# A nanobody against a UPF0033 domain-containing protein

Target, a UPF0033 domain-containing protein: MTATGDPFPQPAKTLDCVGLYCPEPVFRTREEITSVPVGQILEVLADDPASESDIKSWAKHAGHELISIEKVKGGFRFLIRRLV

Starting nanobody, numbered sequentially along the chain: EVQLVESGGGLVQPGRSLTLSCAASGFTSDSTWSGWYRQAPGKQRELVAAILVDVTFYADSVKGRFTISRDNAKNSIYLQMNSLRPEDTALYYCARRQYLSLTEYYTYWGQGTQVTVSS

The two are predicted to dock like this:
């Protein structure tokens, strides 16, 4: 199987919150998304279990779209589309 | 056991339409990029269209003519190709990303389906 580079669209930014715990991941996510153009995607990586609900709740109240939360080995991948 | 199977290619005249299908099996998540790539003889493989849940992306050369869609129940993606041109002639590949961990992923490819647009 040959995968020479991955030309799929990349998120505008990836925020690495691995090793941080509540409330730090959601605070950094709130700050980082302001640098993502409206309509584009911020990827957030986190391993604190509290981050799942914190970031989900924040995205809803901030008016952004939580595209997905995927639980993988080592933590959670969040994809958040900036709407405002 | 991860598989991507393309279908729907063929020989068509310019201006006509085709629908490509890609059936996936063995994947563990629906929240990853899937898409269509094409490679014409002597050229590099290029992304044609991609979909992530309901977010879509298209190459400039196909905007307005091609539409990618997804059927979650059938674990399939489709490419509706309208107003086909000779320069759309290529081997079309389905591809899908699968994450193994937070930072490690692999891209799976199908075998390809030939689309030939010729008079």
């Amino acid at each position: 199987m040959t995968a020479t580079g991955d030309p799929f669209p990349q998120p505008a930014k990836t925020l690495d919150c691995v090793g941080l715990y509540c409330p730090e991941p959601v605070f950094r996510t709130r700050e980082e998304i302001t640098s993502v153009p409206v309509g584009q995607i911020l990827e957030v990586l986190a391993d604190d279990p509290a981050s799942e609900s914190d970031i989900k709740s924040w995205a809803k109240h901030a008016g952004h779209e939580l595209i997905s939360i995927e639980k993988v080995k080592g933590g959670f991948r969040f994809l958040i589309r900036r709407l405002v | 056991e991860v598989q991507l199977v393309e279908s729907g290619g063929g020989l068509v005249q310019p201006g006509r339409s085709l629908t490509l299908s890609c059936a996936a099996s063995g994947f563990t998540s629906d929240s990853t990029w899937s898409g269509w790539y094409r490679q014409a003889p002597g050229k590099q493989r290029e992304l044609v269209a991609a979909i992530l849940v309901d977010v879509t992306f298209y190459a400039d050369s196909v905007k307005g003519r091609f539409t990618i869609s997804r059927d979650n129940a059938k674990n399939s993606i489709y490419l509706q190709m309208n107003s086909l041109r000779p320069e759309d002639t290529a081997l079309y590949y389905c591809a899908r990303r699968q994450y193994l961990s937070l930072t490690e992923y692999y891209t799976y490819w199908g075998q390809g389906t030939q689309v030939t647009v010729s008079s």

All structures are computed, and whether a substitution helps, harms or maintains binding is likewise predicted rather than measured.

## CDR3 along the target's strands

With histidine in place of the binder's Leu102, computed binding goes down sharply from that of the starting design. This CDR3 leucine nestles among target Leu45, Val72, Gly74, Gly75 and Phe76, and its backbone hydrogen-bonds to that of target Lys73. The variant cannot be placed reliably on the target. A polar imidazole ring is probably a poor match for this largely nonpolar site.

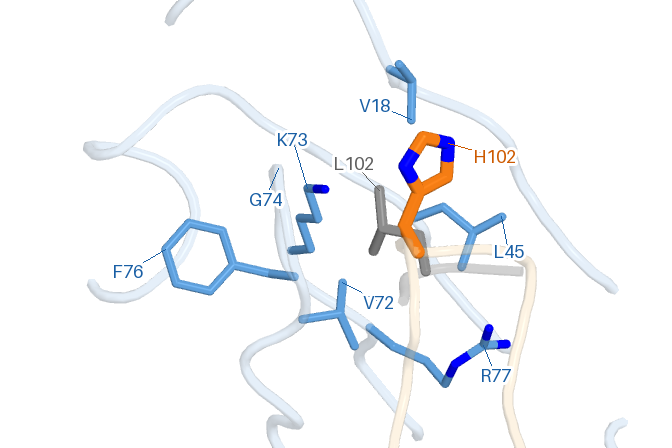
Histidine (orange) in place of binder Leu102 (gray), with target residues including Leu45, Val72, Lys73 and Phe76 in blue. Throughout, dashed lines are the polar contacts of just the one model drawn; the text goes by what most predictions agree on, which may be fewer bonds.

Glutamate in place of Tyr99, also in CDR3, is predicted to be very damaging. The tyrosine lies against target Arg77 and hydrogen-bonds to it, whereas the variant has no dependable bound structure. Glutamate could in principle pair with arginine, but it lacks the ring's broad surface and may be repelled by target Glu43 and Glu70.

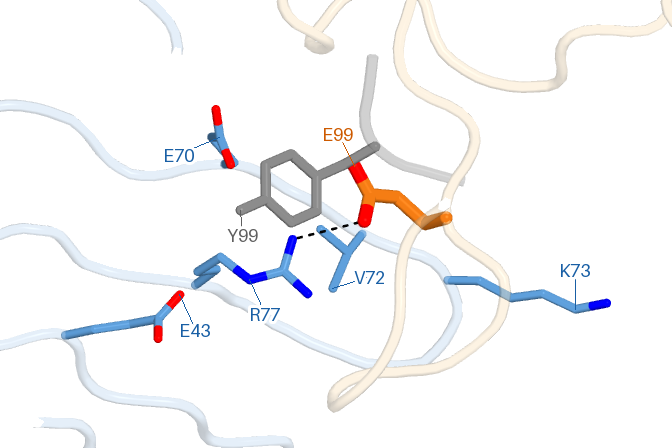
Glutamate in place of binder Tyr99, near target Glu43, Glu70 and Arg77.

The next design has tyrosine in place of Ala95 and leucine in place of Tyr99, both in CDR3, and scores far below the running best. Ala95 originally touches target Phe8, and the new contacts are too uncertain to describe. Tyrosine may crowd that ring, while leucine cannot make the side-chain hydrogen bond to target Arg77. Either could account for the loss.

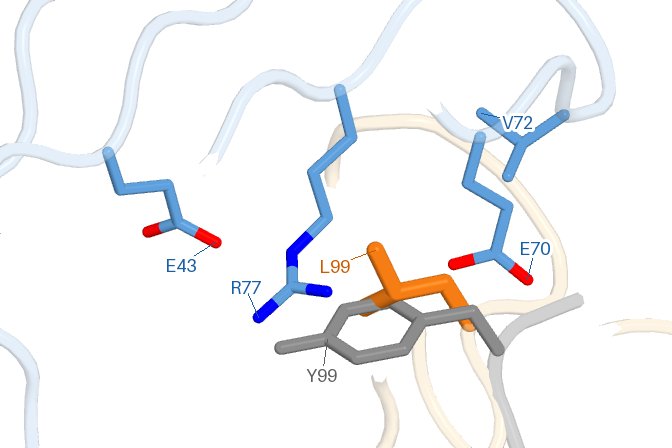
Leucine in place of binder Tyr99, near target Glu43, Glu70, Val72 and Arg77.

## CDR2 and the flanks of the interface

With glycine in place of Ser34 in CDR1 and tryptophan in place of Asp54 in CDR2, predicted affinity falls steeply. Ser34 only grazes target Phe8, and Asp54 sits near the like charge of target Glu65. No convincing complex emerges for the variant. Glycine may loosen the backbone beside binder Trp33, which contacts target Phe8 and Pro9, or the new tryptophan may be too bulky.

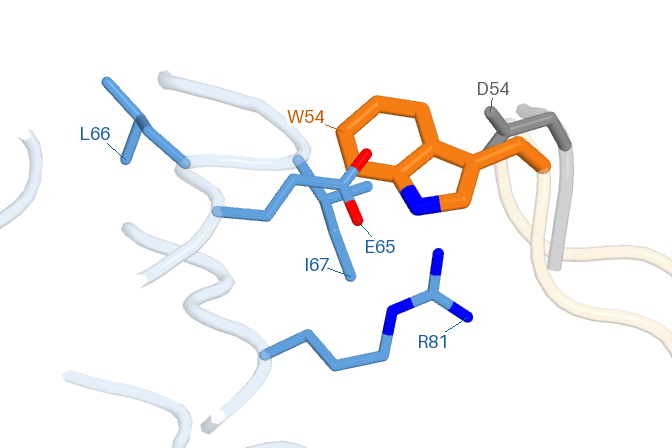
Tryptophan in place of binder Asp54, laid onto the earlier design's pose beside target Glu65, Ile67 and Arg81.

Arginine in place of Tyr105 in CDR3 is predicted to be tolerated, with no clear gain. Simple contact with target Asp6 becomes a salt bridge, and among other shifts binder Asp54 pairs with target Arg81 while binder Ser29 loses its hydrogen bond to target Glu70. Binder Arg97 already forms a salt bridge with Asp6, so a second positive partner may add little. The starting design remains the running best.

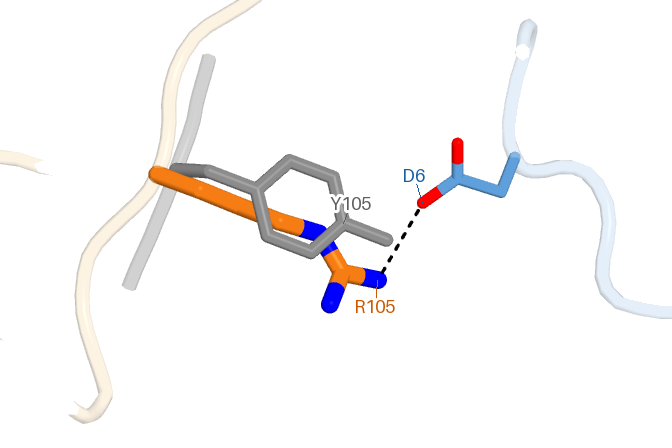
Arginine in place of binder Tyr105, beside target Asp6.

Phenylalanine in place of Leu100 in CDR3 leaves computed binding about level and is not kept. Both side chains merely brush target Lys73, so the ring presumably has little to engage. Elsewhere, the binder gains contacts with target Pro7 and gives up some with Asp6 and Phe8.

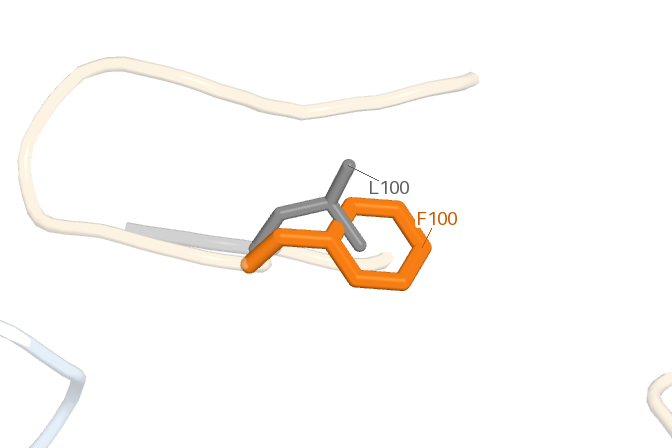
Phenylalanine in place of binder Leu100, with no target residue near enough to draw.

Two CDR2 substitutions, alanine in place of Val55 and methionine in place of Phe57, are together predicted to weaken binding greatly. Val55 rests against target Ile67 and Phe57 against target Pro9, but how the variant would sit is unresolved. Shortening one side chain and exchanging a rigid ring for a flexible chain could each erode the nonpolar fit.

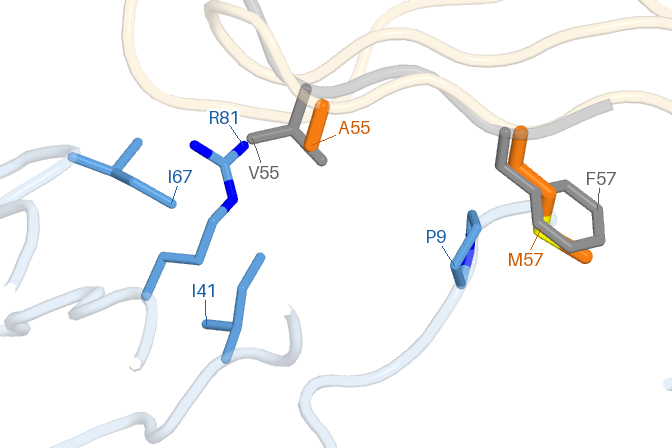
Alanine in place of binder Val55 and methionine in place of Phe57, near target Pro9, Ile41, Ile67 and Arg81.

A design with isoleucine in place of Phe57 in CDR2 and tyrosine in place of Leu102 in CDR3 scores far below the running best. It removes the ring beside target Pro9 and the leucine beside target Leu45 and Val72, and yields no trustworthy binding geometry. Like histidine, tyrosine may be too polar or awkwardly shaped for the leucine's site, although its effect cannot be separated from the isoleucine's.

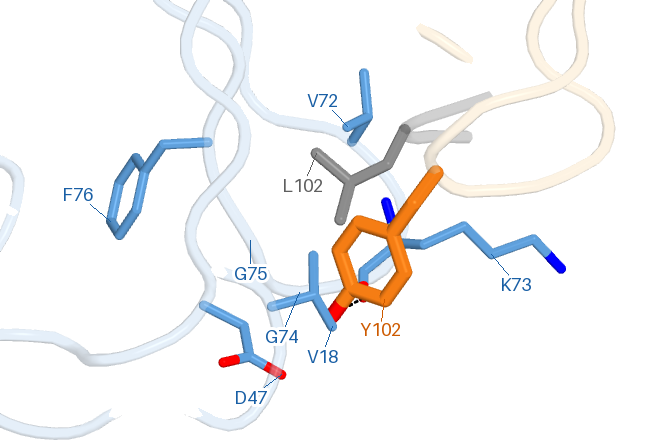
Tyrosine in place of binder Leu102, near target Val18, Asp47, Val72 and Phe76.

Serine in place of Asp54 in CDR2 is predicted to strengthen binding. Where aspartate holds a negative charge close to target Glu65, the small, neutral serine donates a hydrogen bond to it. Relief of charge repulsion is a likely reason, perhaps helped by the new bond. This design becomes the running best.

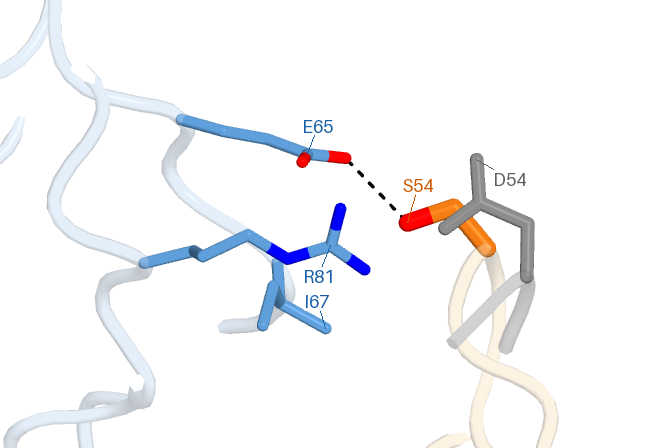
Serine in place of binder Asp54, beside target Glu65, Ile67 and Arg81.

When the binder then takes aspartate in place of Ser54 and phenylalanine in place of Ala95, computed binding goes down by a wide margin. The serine's hydrogen bond to target Glu65 is given up, and the variant's position on the target is uncertain. Restored repulsion probably contributes. Both designs with an aromatic residue at binder position 95 fare badly, suggesting little room beside target Phe8, though neither tests that substitution alone.

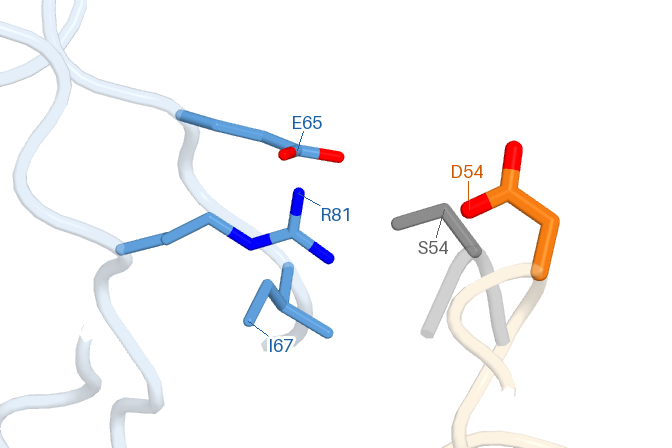
Aspartate in place of binder Ser54, laid onto the earlier design's pose near target Glu65, Ile67 and Arg81.

## The target's N-terminal loop

With glutamate in place of Arg97 and arginine in place of Tyr105, both in CDR3, predicted affinity rises. Glu97 keeps the contact with target Phe8, while the salt bridge to target Asp6 passes to Arg105, which also hydrogen-bonds to target Gln10. In CDR1, Asp30 and Ser31 gain backbone hydrogen bonds to target Glu70 and Arg77, respectively. Binder Tyr99 loses its hydrogen bond to Arg77, and Leu102 its contact with target Phe76.

Arg105 alone makes no clear difference in the starting design, so its value seems to depend on its surroundings. One well-placed arginine may serve target Asp6 better than two competing ones. Both substitutions are carried forward.

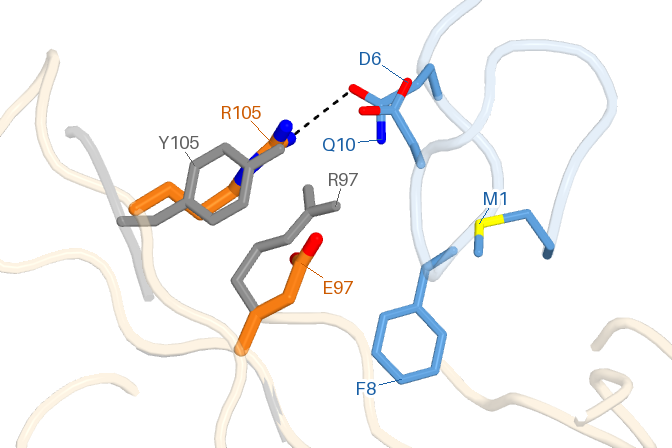
Glutamate in place of binder Arg97 and arginine in place of Tyr105, with target Met1, Asp6, Phe8 and Gln10.

Tyrosine in place of the binder's Glu97 scores about level with the running best. It lies against target Pro7 as well as Phe8 and hydrogen-bonds to Gln10 and the Phe8 backbone, while binder Leu102 regains contact with target Phe76. The added contacts bring no predicted benefit, perhaps because stripping water from polar groups offsets them. Glu97 stays.

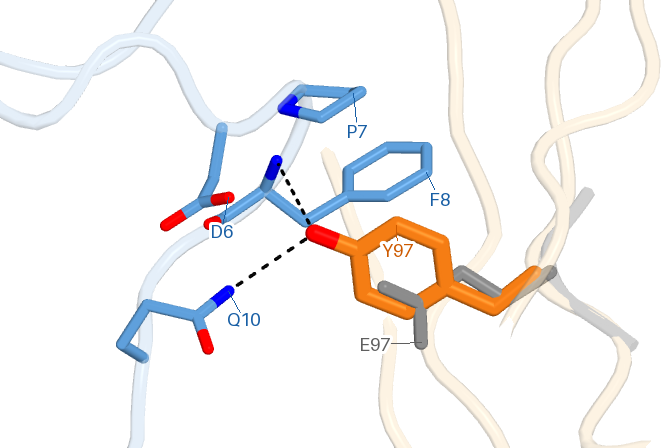
Tyrosine in place of binder Glu97, beside target Asp6, Pro7, Phe8 and Gln10.

## CDR1 and the edges of CDR3

Valine in place of Thr32 in CDR1 is predicted to be advantageous. Threonine makes only glancing contact with target Glu70 and Arg77, and valine only with Arg77, so direct contacts do not explain the gain. The neighboring binder Ser31 acquires a hydrogen bond to target Ser68, suggesting that exchanging a hydroxyl for a methyl helps position the loop. Val32 joins the running best.

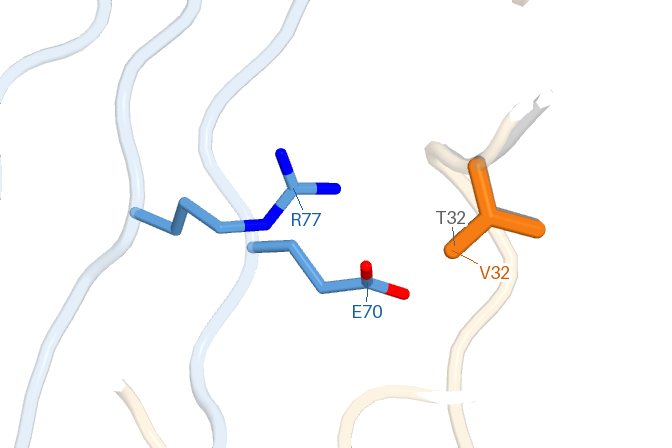
Valine in place of binder Thr32, near target Glu70 and Arg77.

Lysine in place of Ser31 and alanine in place of Glu97 give a binder whose predicted affinity falls a long way. Lys31 still touches target Ser68 but lacks the serine's hydrogen bond to it and the backbone bonds to target Glu70 and Arg77. Binder Asp30 also loses its backbone bond to Glu70. Ala97 stays against target Phe8, but binder Leu47 and Ala50 leave that ring, and new contacts with target Pro9 and Ile41 apparently do not compensate. Disruption of the CDR1 bonds is a plausible cause, though either substitution may contribute.

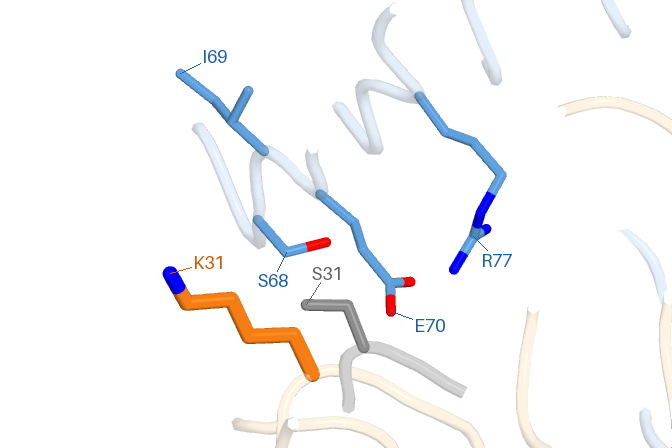
Lysine in place of binder Ser31, beside target Ser68, Ile69, Glu70 and Arg77.

Computed binding is essentially unchanged with tyrosine in place of the binder's Leu100, and the substitution is not adopted. Like leucine and phenylalanine, tyrosine hardly reaches target Lys73, which suggests a peripheral position. Binder Val55 and Phe57 pick up contacts with target Ile41 and Pro9, respectively, to no evident effect.

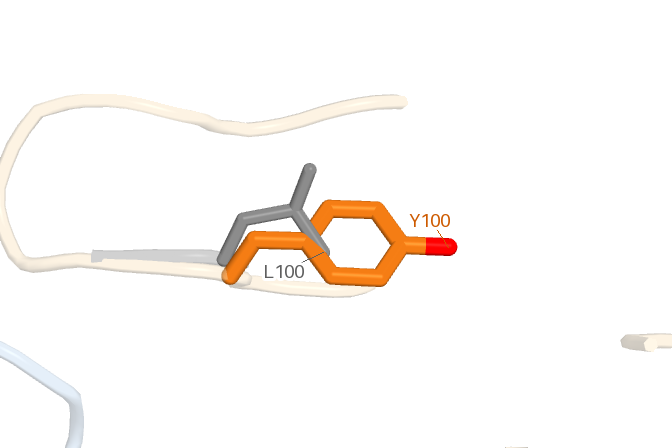
Tyrosine in place of binder Leu100, with no target residue close enough to show.

Tyrosine in place of Arg105 in CDR3 is predicted to weaken binding. The salt bridge to target Asp6 and the hydrogen bond to target Gln10 disappear, and tyrosine finds no lasting contact of its own. The two residues are about equivalent in the starting design, where binder Arg97 pairs with Asp6. With Glu97 present, the arginine probably matters because that alternative partner is gone.

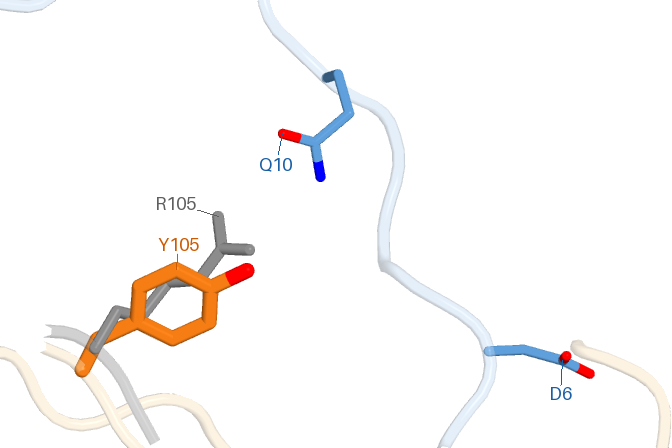
Tyrosine in place of binder Arg105, near target Asp6 and Gln10.

A design with threonine in place of Asp30 in CDR1 and leucine in place of Thr107 in CDR3 scores below the running best. Thr30 keeps the backbone bond to target Glu70, adds another hydrogen bond to it and removes a like charge. Leu107 reaches target Phe8 as well as Pro7, which the threonine already touches. These contacts look favorable and do not explain the decline, which cannot be assigned to either substitution.

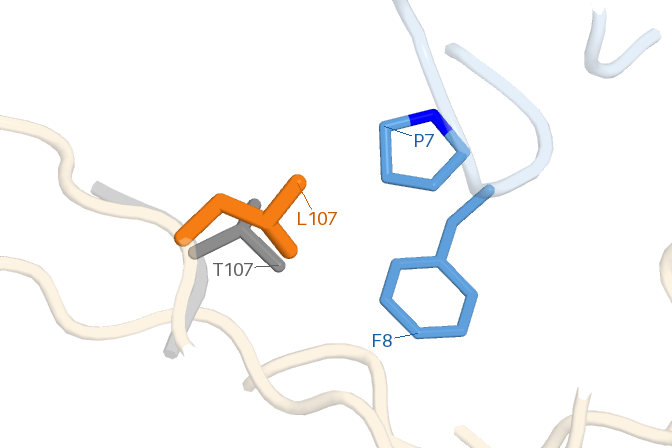
Leucine in place of binder Thr107, beside target Pro7 and Phe8.

## The whole interface

The best design overall has valine in place of Thr32, serine in place of Asp54, glutamate in place of Arg97 and arginine in place of Tyr105. Its computed binding is far above that of the starting design, and its interface is predicted with confidence.

Its sequence: EVQLVESGGGLVQPGRSLTLSCAASGFTSDSVWSGWYRQAPGKQRELVAAILVSVTFYADSVKGRFTISRDNAKNSIYLQMNSLRPEDTALYYCAREQYLSLTERYTYWGQGTQVTVSS

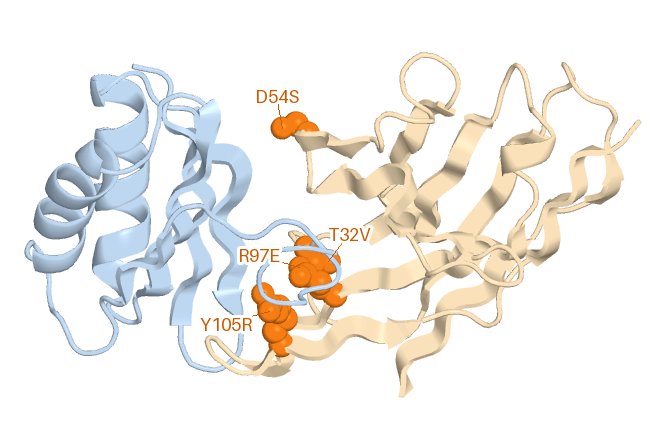
The whole final complex, with the target in pale blue, the binder in pale orange and the side chains that differ from the start as orange spheres.

The predictions favor a binder that holds both the target's N-terminal loop and its strands. At the loop, binder Trp33, Leu47, Ala50, Ala95 and Glu97 surround target Phe8, while binder Tyr37, Thr107 and Trp109 meet target Pro7. Position 95 probably needs to stay small, whereas 97 accepts glutamate or tyrosine. Target Asp6 appears to want a positive partner, best supplied here by Arg105 in the company of Glu97.

Along the strands, the predictions favor aliphatic side chains: binder Leu102 beside target Leu45 and Val72, Leu52 against target Leu79, and Val53 and Val55 against target Ile67. They also favor tyrosine at 99 against target Arg77 and a small, neutral residue at 54, whose hydrogen bond to target Glu65 does not persist in the final model. In CDR1, the preferred arrangement is a hydrogen-bonding serine at 31 with valine beside it. Position 100 accepts aromatic rings but gains nothing from them.

The clearest substitutions to avoid, by prediction, are histidine at 102, glutamate at 99, aspartate at 54 and tyrosine at 105 once Glu97 is present. Aromatic residues at 95, lysine at 31 and changes at 55 and 57 are suspect on the weaker evidence of paired substitutions. Extra modelled contacts alone are no assurance that predicted affinity will rise.